Binding a DUF3861 domain with a helical minibinder

The surface this binder covers, on a DUF3861 domain-containing protein from Pseudomonadota, is a patch of helices and adjoining loops where nonpolar side chains lie among arginines and lysines. The 75-residue starting design meets it with its second and fourth helices.

Target sequence: MKQHRYQITVEHLADAHGNPSTHAEPLRFEAGNHDDILAIAGRMRSRGEFPPDTANALAVGLKLFSEVMLENRGHPLFVDFAPHFRAFMQHLKNGAQRSGADATAAEAAPGSDPQ

Starting binder sequence: MTAKEVLSGLSETNRSLVEAYLMMVLGEDDWEGYDRTARIALRAYNEAVRAGEASSDDDEFEYLYDAFHDFKEAR

In silico complex, binder last:
Amino acid sequence: MKQHRYQITVEHLADAHGNPSTHAEPLRFEAGNHDDILAIAGRMRSRGEFPPDTANALAVGLKLFSEVMLENRGHPLFVDFAPHFRAFMQHLKNGAQRSGADATAAEAAPGSDPQ
Amino acid sequence: MTAKEVLSGLSETNRSLVEAYLMMVLGEDDWEGYDRTARIALRAYNEAVRAGEASSDDDEFEYLYDAFHDFKEAR
């Protein structure tokens, strides 16, 4: 199988009211992915379109979701959705081309300090 | 035959997913880098069909997707 192997961990820190989590254990599972998700997240951050943690969340969410679709192409949930996912990816790619140019200019600015 | 022409032979679902994959991994480079890879994969699929080892649109998808993935990993 030609996939990178990941352990995914989801730790609930607090509820929507800010109260500490009542979940005793994080959710942990292994997921395969045809791509290096960490590299994709890095590219998403460097494009400058979103704050760094938003870019991380988008990259991780996108790659985990797309791999589920690729592994379950015949499932009714995904058959009708696939063309819409392709359209979304086209818009993301087109936006990245514009943002890539802007991010290069912004990176040259003295105030840029990614956290 | 270009990669896009090869992909047009897939069902809409499978074509959409392969194209989305290529958009994710190609960055600014496009389909021309994949034309030879697509032709080789289609030939391998057709040979498997003649041998009775493949038949469906999903089989063709697997040949194409695996070939594009292998090409990407070799770069």

Every structure and every change in binding described here is predicted, not measured. Each step mutates the running best, initially the starting design, and its mutations are carried forward only if the variant ranks higher.

Step 1. Does p.Lys72Arg improve binding, or is it a liability?

Prediction: Neither; it's neutral, and Lys72 stays. On helix 4, either side chain forms a salt bridge with target Asp35. Arginine also comes near the like charge of target Arg43, at no evident net cost.

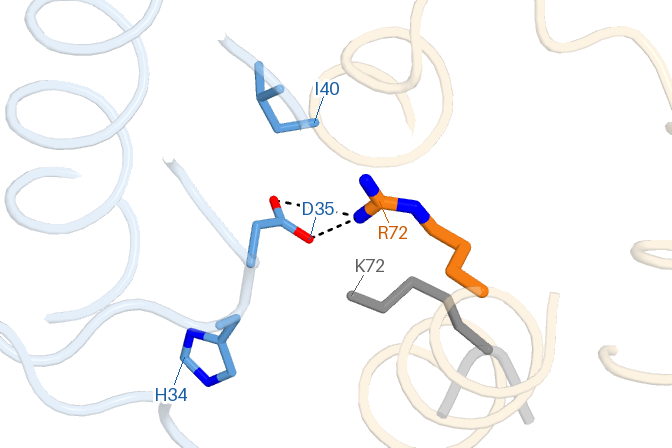
The p.Lys72Arg site, with the old side chain gray, the new one orange, and target His34, Asp35 and Ile40 blue. These views use one predicted model apiece and draw its polar contacts as dashes; only those that persist from model to model count as bonds in the text.

Step 2. Would one anticipate the p.Ser16Gln variant binding less well than the running best?

Prediction: Yes, weaker binding is anticipated. Ser16, on helix 2, sits against target Ala82 and Arg86. The variant cannot be placed reliably on the target, but a longer side chain may crowd this spot.

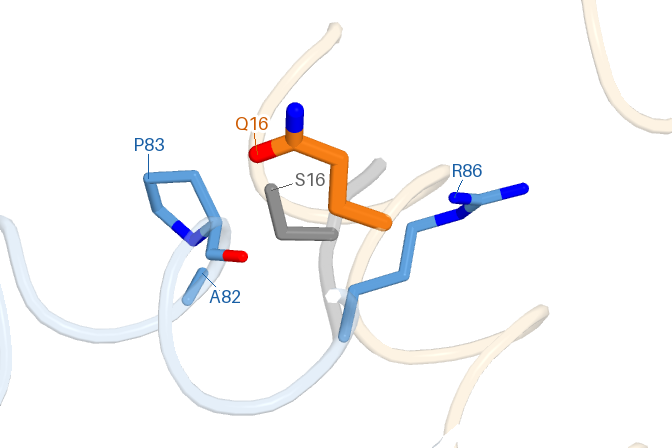
The p.Ser16Gln site with target Ala82, Pro83 and Arg86.

Step 3. Is p.Leu17Arg worth making?

Prediction: Probably not; binding is predicted to fall sharply. Leu17, on helix 2, rests against target Arg73 and Ala82. The new contacts are uncertain, though a positive charge beside target Arg73 would plausibly replace nonpolar packing with repulsion.

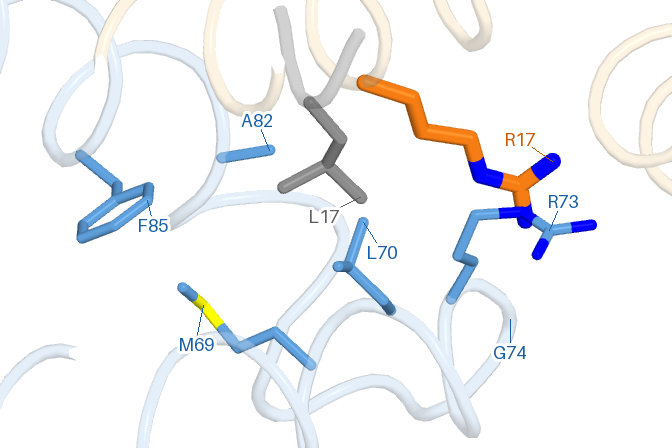
The p.Leu17Arg variant laid onto the earlier pose, with target Met69, Arg73 and Ala82.

Step 4. Does p.Thr13Glu tend to improve or spoil binding?

Prediction: It tends to spoil it. Thr13, on helix 2, hydrogen-bonds to the backbone of target Val79. Glutamate's position is unresolved, but it is longer and has no hydroxyl to donate, so that bond may be lost.

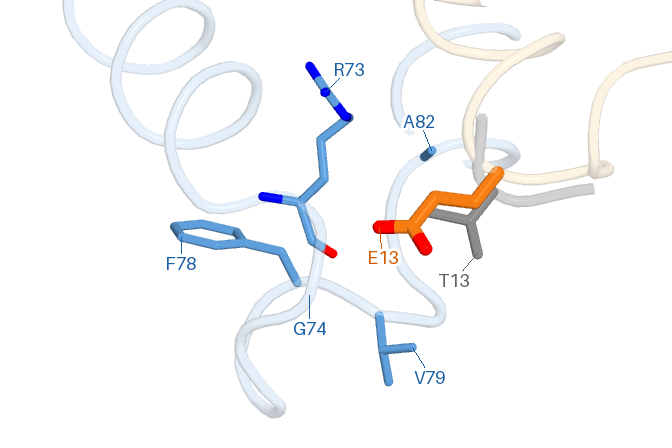
The p.Thr13Glu site with target Phe78, Val79 and Ala82.

Step 5. Does pairing p.Leu17Lys with p.Ala20Ile improve binding, or is it a liability?

Prediction: It's a liability. Binder Ala20 lies a helical turn from Leu17, against target Phe85 and Arg86. No dependable complex emerges; the charge at 17, the bulk at 20, or both could be responsible.

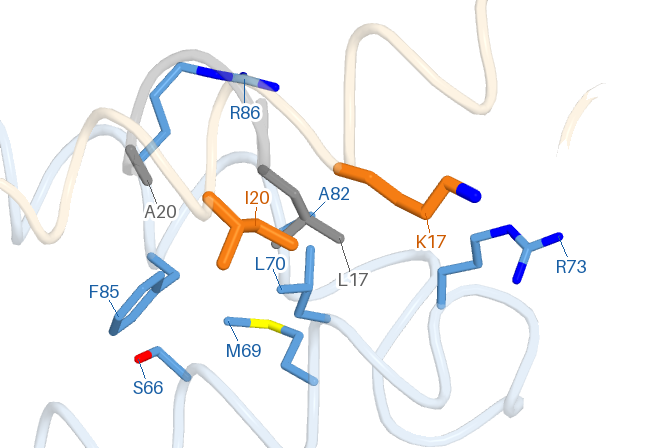
The p.Leu17Lys and p.Ala20Ile sites with target Arg73, Ala82, Phe85 and Arg86.

Step 6. Would one anticipate weaker binding from p.Leu17Glu?

Prediction: Yes, a decline is anticipated. An acid might seem a good partner for target Arg73, but modelling establishes no such pairing. With either charge faring poorly at binder position 17, leucine's nonpolar character seems to matter.

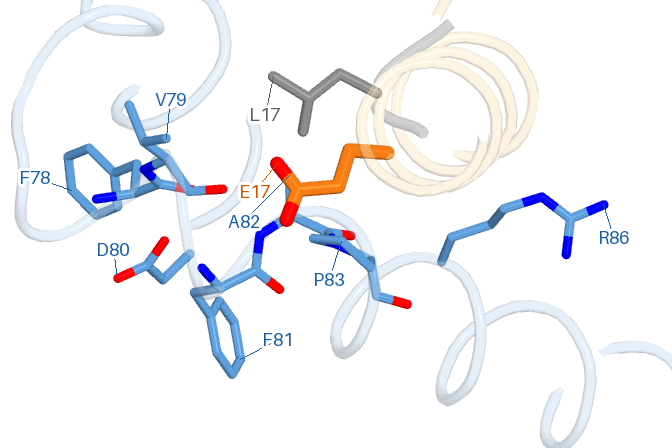
The p.Leu17Glu variant laid onto the earlier pose, with target Phe78, Ala82 and Arg86.

Step 7. Is p.Glu12Lys together with p.Thr13His worth making?

Prediction: Probably not; binding is predicted to fall. On helix 2, Glu12 leans on target Pro83, while Thr13 bonds to the backbone of target Val79. The charge reversal or the bulky ring could disturb this region, though the new arrangement is unclear.

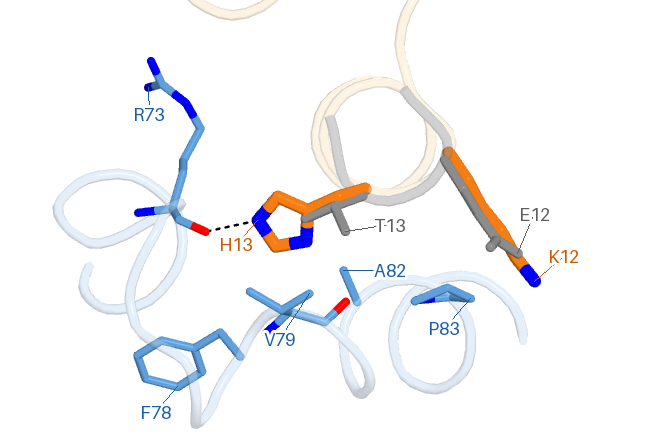
The p.Glu12Lys and p.Thr13His sites with target Val79, Ala82 and Pro83.

Step 8. Does combining p.Phe61Leu and p.Glu62Asn tend to improve or spoil binding?

Prediction: It tends to spoil it. From helix 4, Phe61 lies against target Arg73 and Glu62 forms a salt bridge with it. Rings and acids both suit arginine, so removing them together probably loosens this grip, although the variant's contacts are unknown.

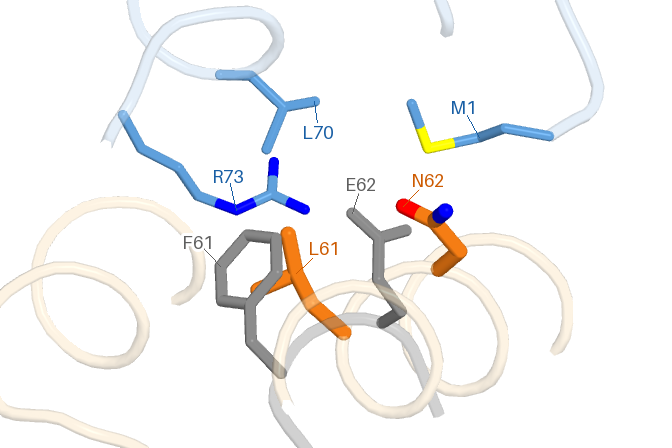
The p.Phe61Leu and p.Glu62Asn sites with target Met1, Leu70 and Arg73.

Step 9. Does p.Tyr65Gln improve binding, or is it a liability?

Prediction: It's a liability. The ring of Tyr65, on helix 4, covers target His34 and Leu70. Glutamine has no trustworthy placement, and a flexible polar chain is probably a poor substitute for that broad surface.

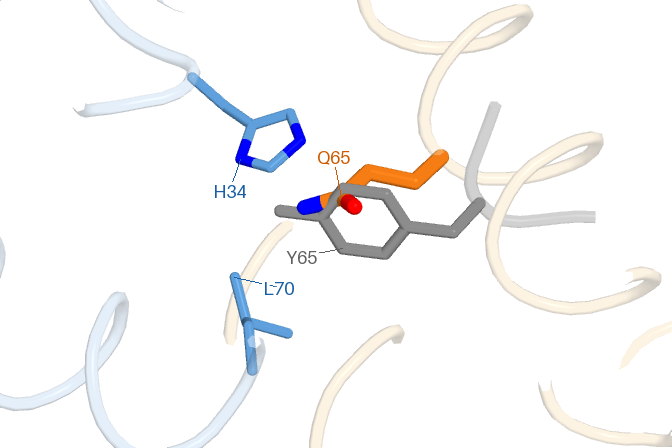
The p.Tyr65Gln site with target His34 and Leu70.

Step 10. Would one anticipate the p.Leu17Tyr variant binding less well than the running best?

Prediction: Yes, weaker binding is anticipated. Tyrosine's fit is undetermined, but it may be too large or too polar for leucine's place between target Arg73 and Ala82.

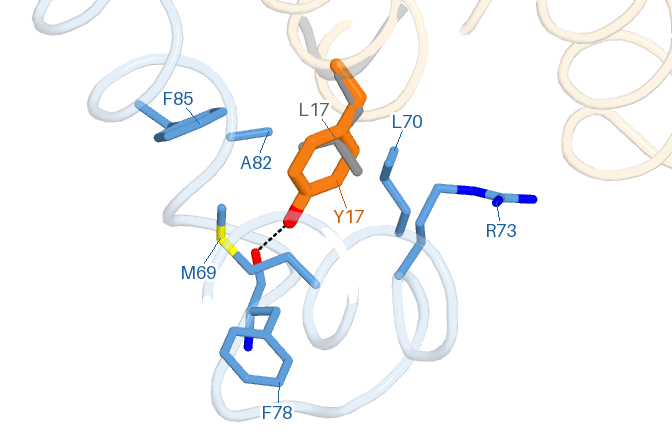
The p.Leu17Tyr site with target Met69, Arg73 and Ala82.

Step 11. Is p.Met24Arg worth making?

Prediction: Probably not; binding is predicted to fall. Met24, at the end of helix 2, reaches target Lys63, Phe85 and Met89. Arginine's contacts are uncertain, but its charge would presumably sit poorly among nonpolar groups and a lysine.

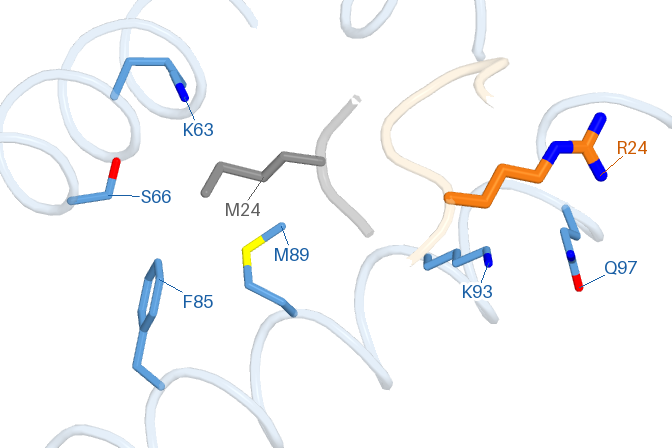
The p.Met24Arg variant laid onto the earlier pose, with target Lys63, Phe85 and Met89.

Step 12. Does combining p.Asp29Pro and p.Phe61Arg tend to improve or spoil binding?

Prediction: It tends to spoil it badly. Binder Asp29, in a loop, has no steady target partner here, whereas Phe61 meets target Arg73. Repulsion between arginines is plausible, but so is proline distorting the loop, and no reliable structure settles the matter.

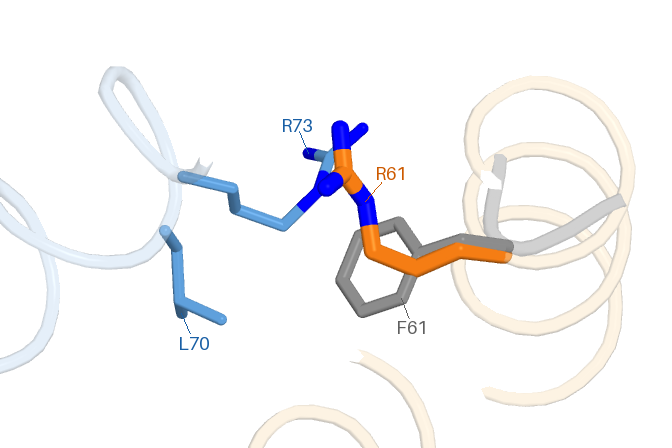
The p.Phe61Arg site, with the variant laid onto the earlier pose, beside target Leu70 and Arg73.

Step 13. Does p.Asp58Tyr improve binding, or is it a liability?

Prediction: Neither; it's neutral, and Asp58 stays. This helix 4 position trades a salt bridge with target Arg73 for packing against target Met1, His34, Leu70 and Arg73. Binder Tyr21 gains hydrogen bonding to target Ser66, and binder Thr13 now meets target Arg73. However, binder Phe61 and Glu62 lose their hold on that arginine, and binder Met23 leaves target Met89. Gains and losses appear to cancel.

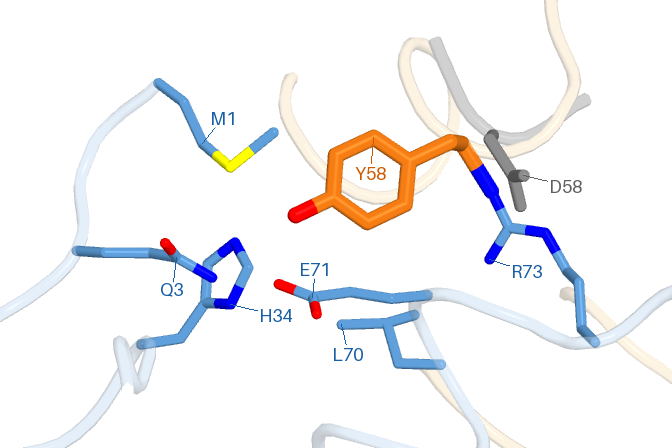
The p.Asp58Tyr site, with the old binder laid onto the new pose, beside target Met1, His34, Leu70 and Arg73.

Step 14. Would one anticipate weaker binding from p.Phe61Lys?

Prediction: Yes, much weaker binding is anticipated. Lysine cannot be positioned with confidence, but it replaces the ring beside target Arg73 with a like charge. This suggests that p.Phe61Arg alone could account for the large drop in step 12.

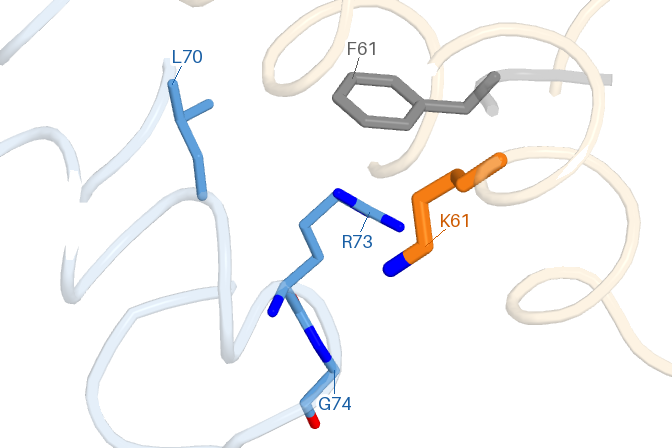
The p.Phe61Lys site with target Leu70, Arg73 and Gly74.

Step 15. Is p.Asp58Thr worth making?

Prediction: Probably not; binding is predicted to fall. Threonine cannot keep the salt bridge with target Arg73. Its own contacts are unresolved, but it is probably too small to compensate through packing as tyrosine seems to.

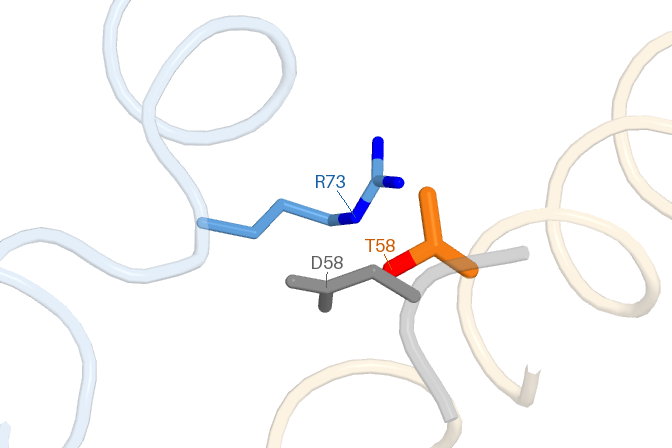
The p.Asp58Thr site with target Arg73.

Step 16. Does combining p.Thr13Ile and p.Tyr65Thr tend to improve or spoil binding?

Prediction: It tends to spoil it severely. The binder gives up both the hydroxyl facing target Val79 and the ring over target His34 and Leu70. The resulting complex is uncertain, and each mutation's share of the loss is unknown.

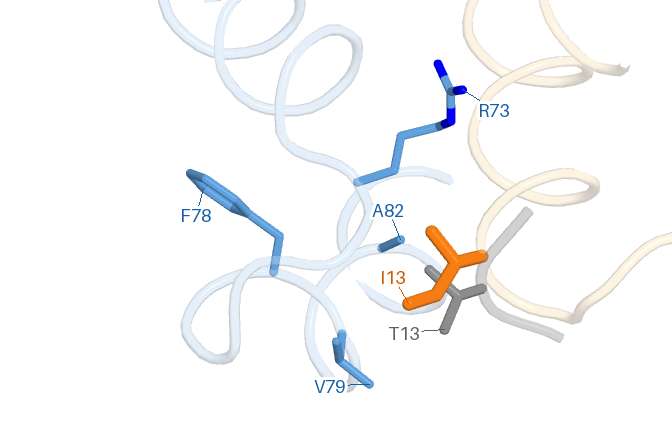
The p.Thr13Ile site with target Arg73, Val79 and Ala82.

Step 17. Does p.Met24Gly improve binding, or is it a liability?

Prediction: It improves binding, and the variant becomes the running best. Methionine's packing against target Lys63, Phe85 and Met89 shrinks to a glancing contact with Met89. The contacts do not explain this gain.

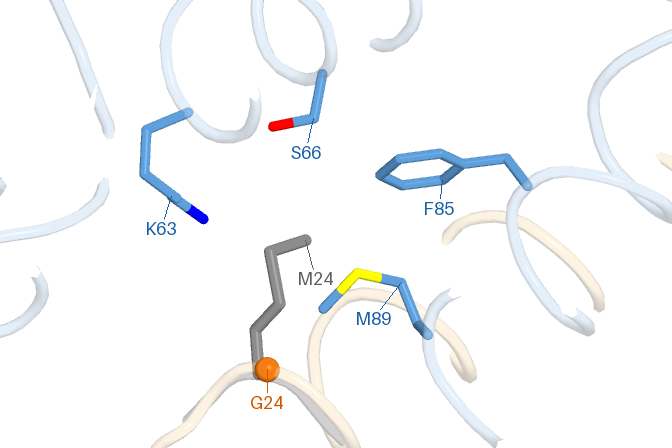
The p.Met24Gly site with target Lys63, Phe85 and Met89.

Step 18. Would one anticipate the p.Tyr65Phe variant binding less well than the running best?

Prediction: No; one would anticipate far better binding, and Phe65 is carried forward with Gly24. Before the mutation, binder Tyr65 touches target Met1, His34 and Leu70; phenylalanine stays against His34 and Leu70. Only the hydroxyl is removed, so the site may favor a ring without a polar group that is costly to bury. That also fits the poor showing of the glutamine and threonine variants.

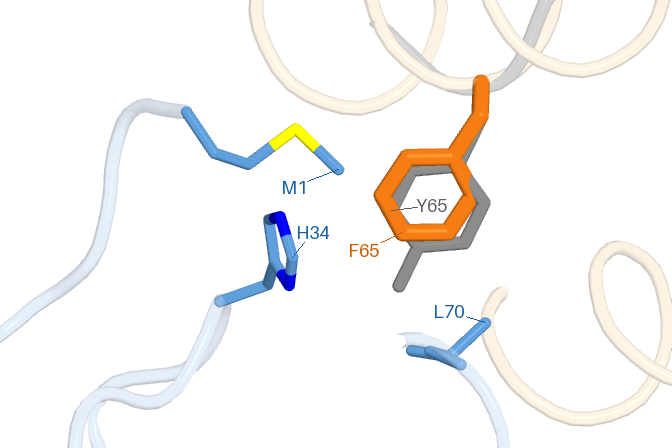
The p.Tyr65Phe site with target Met1, His34 and Leu70.

Step 19. Is p.Gly24Met together with p.Val25Asp worth making?

Prediction: Probably, yes. A gain in binding is predicted, and both are kept. Binder Gly24 only grazes target Ile40 and Met89, whereas the restored methionine nestles against target Leu62, Lys63, Phe85 and Met89. In the following binder loop, Val25 merely brushes target Arg43, while Asp25 makes a backbone hydrogen bond to it.

Binder Leu26 also comes to rest on target Met44, and binder Asp29 forms a salt bridge with target Lys93, although binder Ala20 loses target Met89. Since glycine outranks methionine in step 17, a better-seated loop may explain the gain, but neither mutation is tested alone in this background.

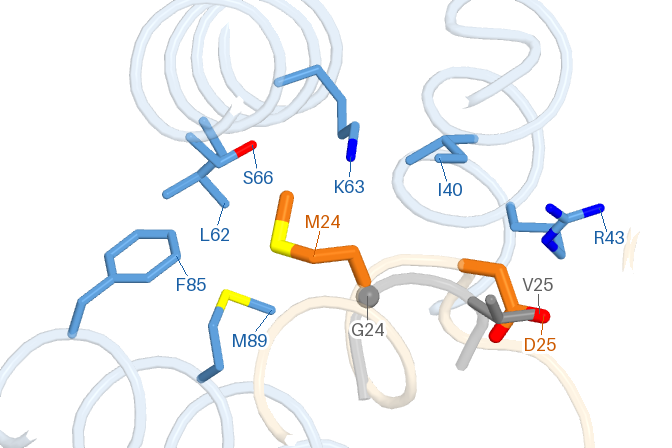
The p.Gly24Met and p.Val25Asp sites with target Arg43, Leu62, Lys63, Phe85 and Met89.

The best design overall comes from step 19. It differs from the start only by p.Val25Asp and p.Tyr65Phe, ranks far above it, and has a confidently predicted interface.

Final binder sequence: MTAKEVLSGLSETNRSLVEAYLMMDLGEDDWEGYDRTARIALRAYNEAVRAGEASSDDDEFEYLFDAFHDFKEAR

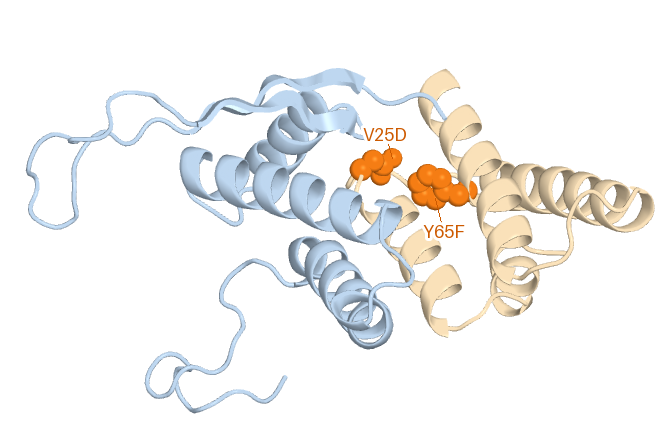
The whole final complex, with the target pale blue, the binder pale orange, and side chains that differ from the start as orange spheres.

On helix 4, the predictions favor meeting target Arg73 with a ring at binder position 61 and acids at 58 and 62, though tyrosine is tolerated at 58. They strongly favor phenylalanine at 65, over target His34 and Leu70. Either lysine or arginine at 72 serves target Asp35.

On helix 2, they favor threonine at 13 for the backbone of target Val79, a small serine at 16, and leucine at 17 against target Met69, Arg73 and Ala82. Position 24 does well as glycine, or as methionine alongside Asp25, when the binder's loop engages target Arg43, Met44 and Lys93.

The predictions disfavor positive charge at binder positions 17 and 61 most strongly, since both face target Arg73. They also argue against glutamate at 13 or 17, tyrosine at 17, glutamine at 16, arginine at 24, threonine at 58, and trading the ring at 65 for a polar chain.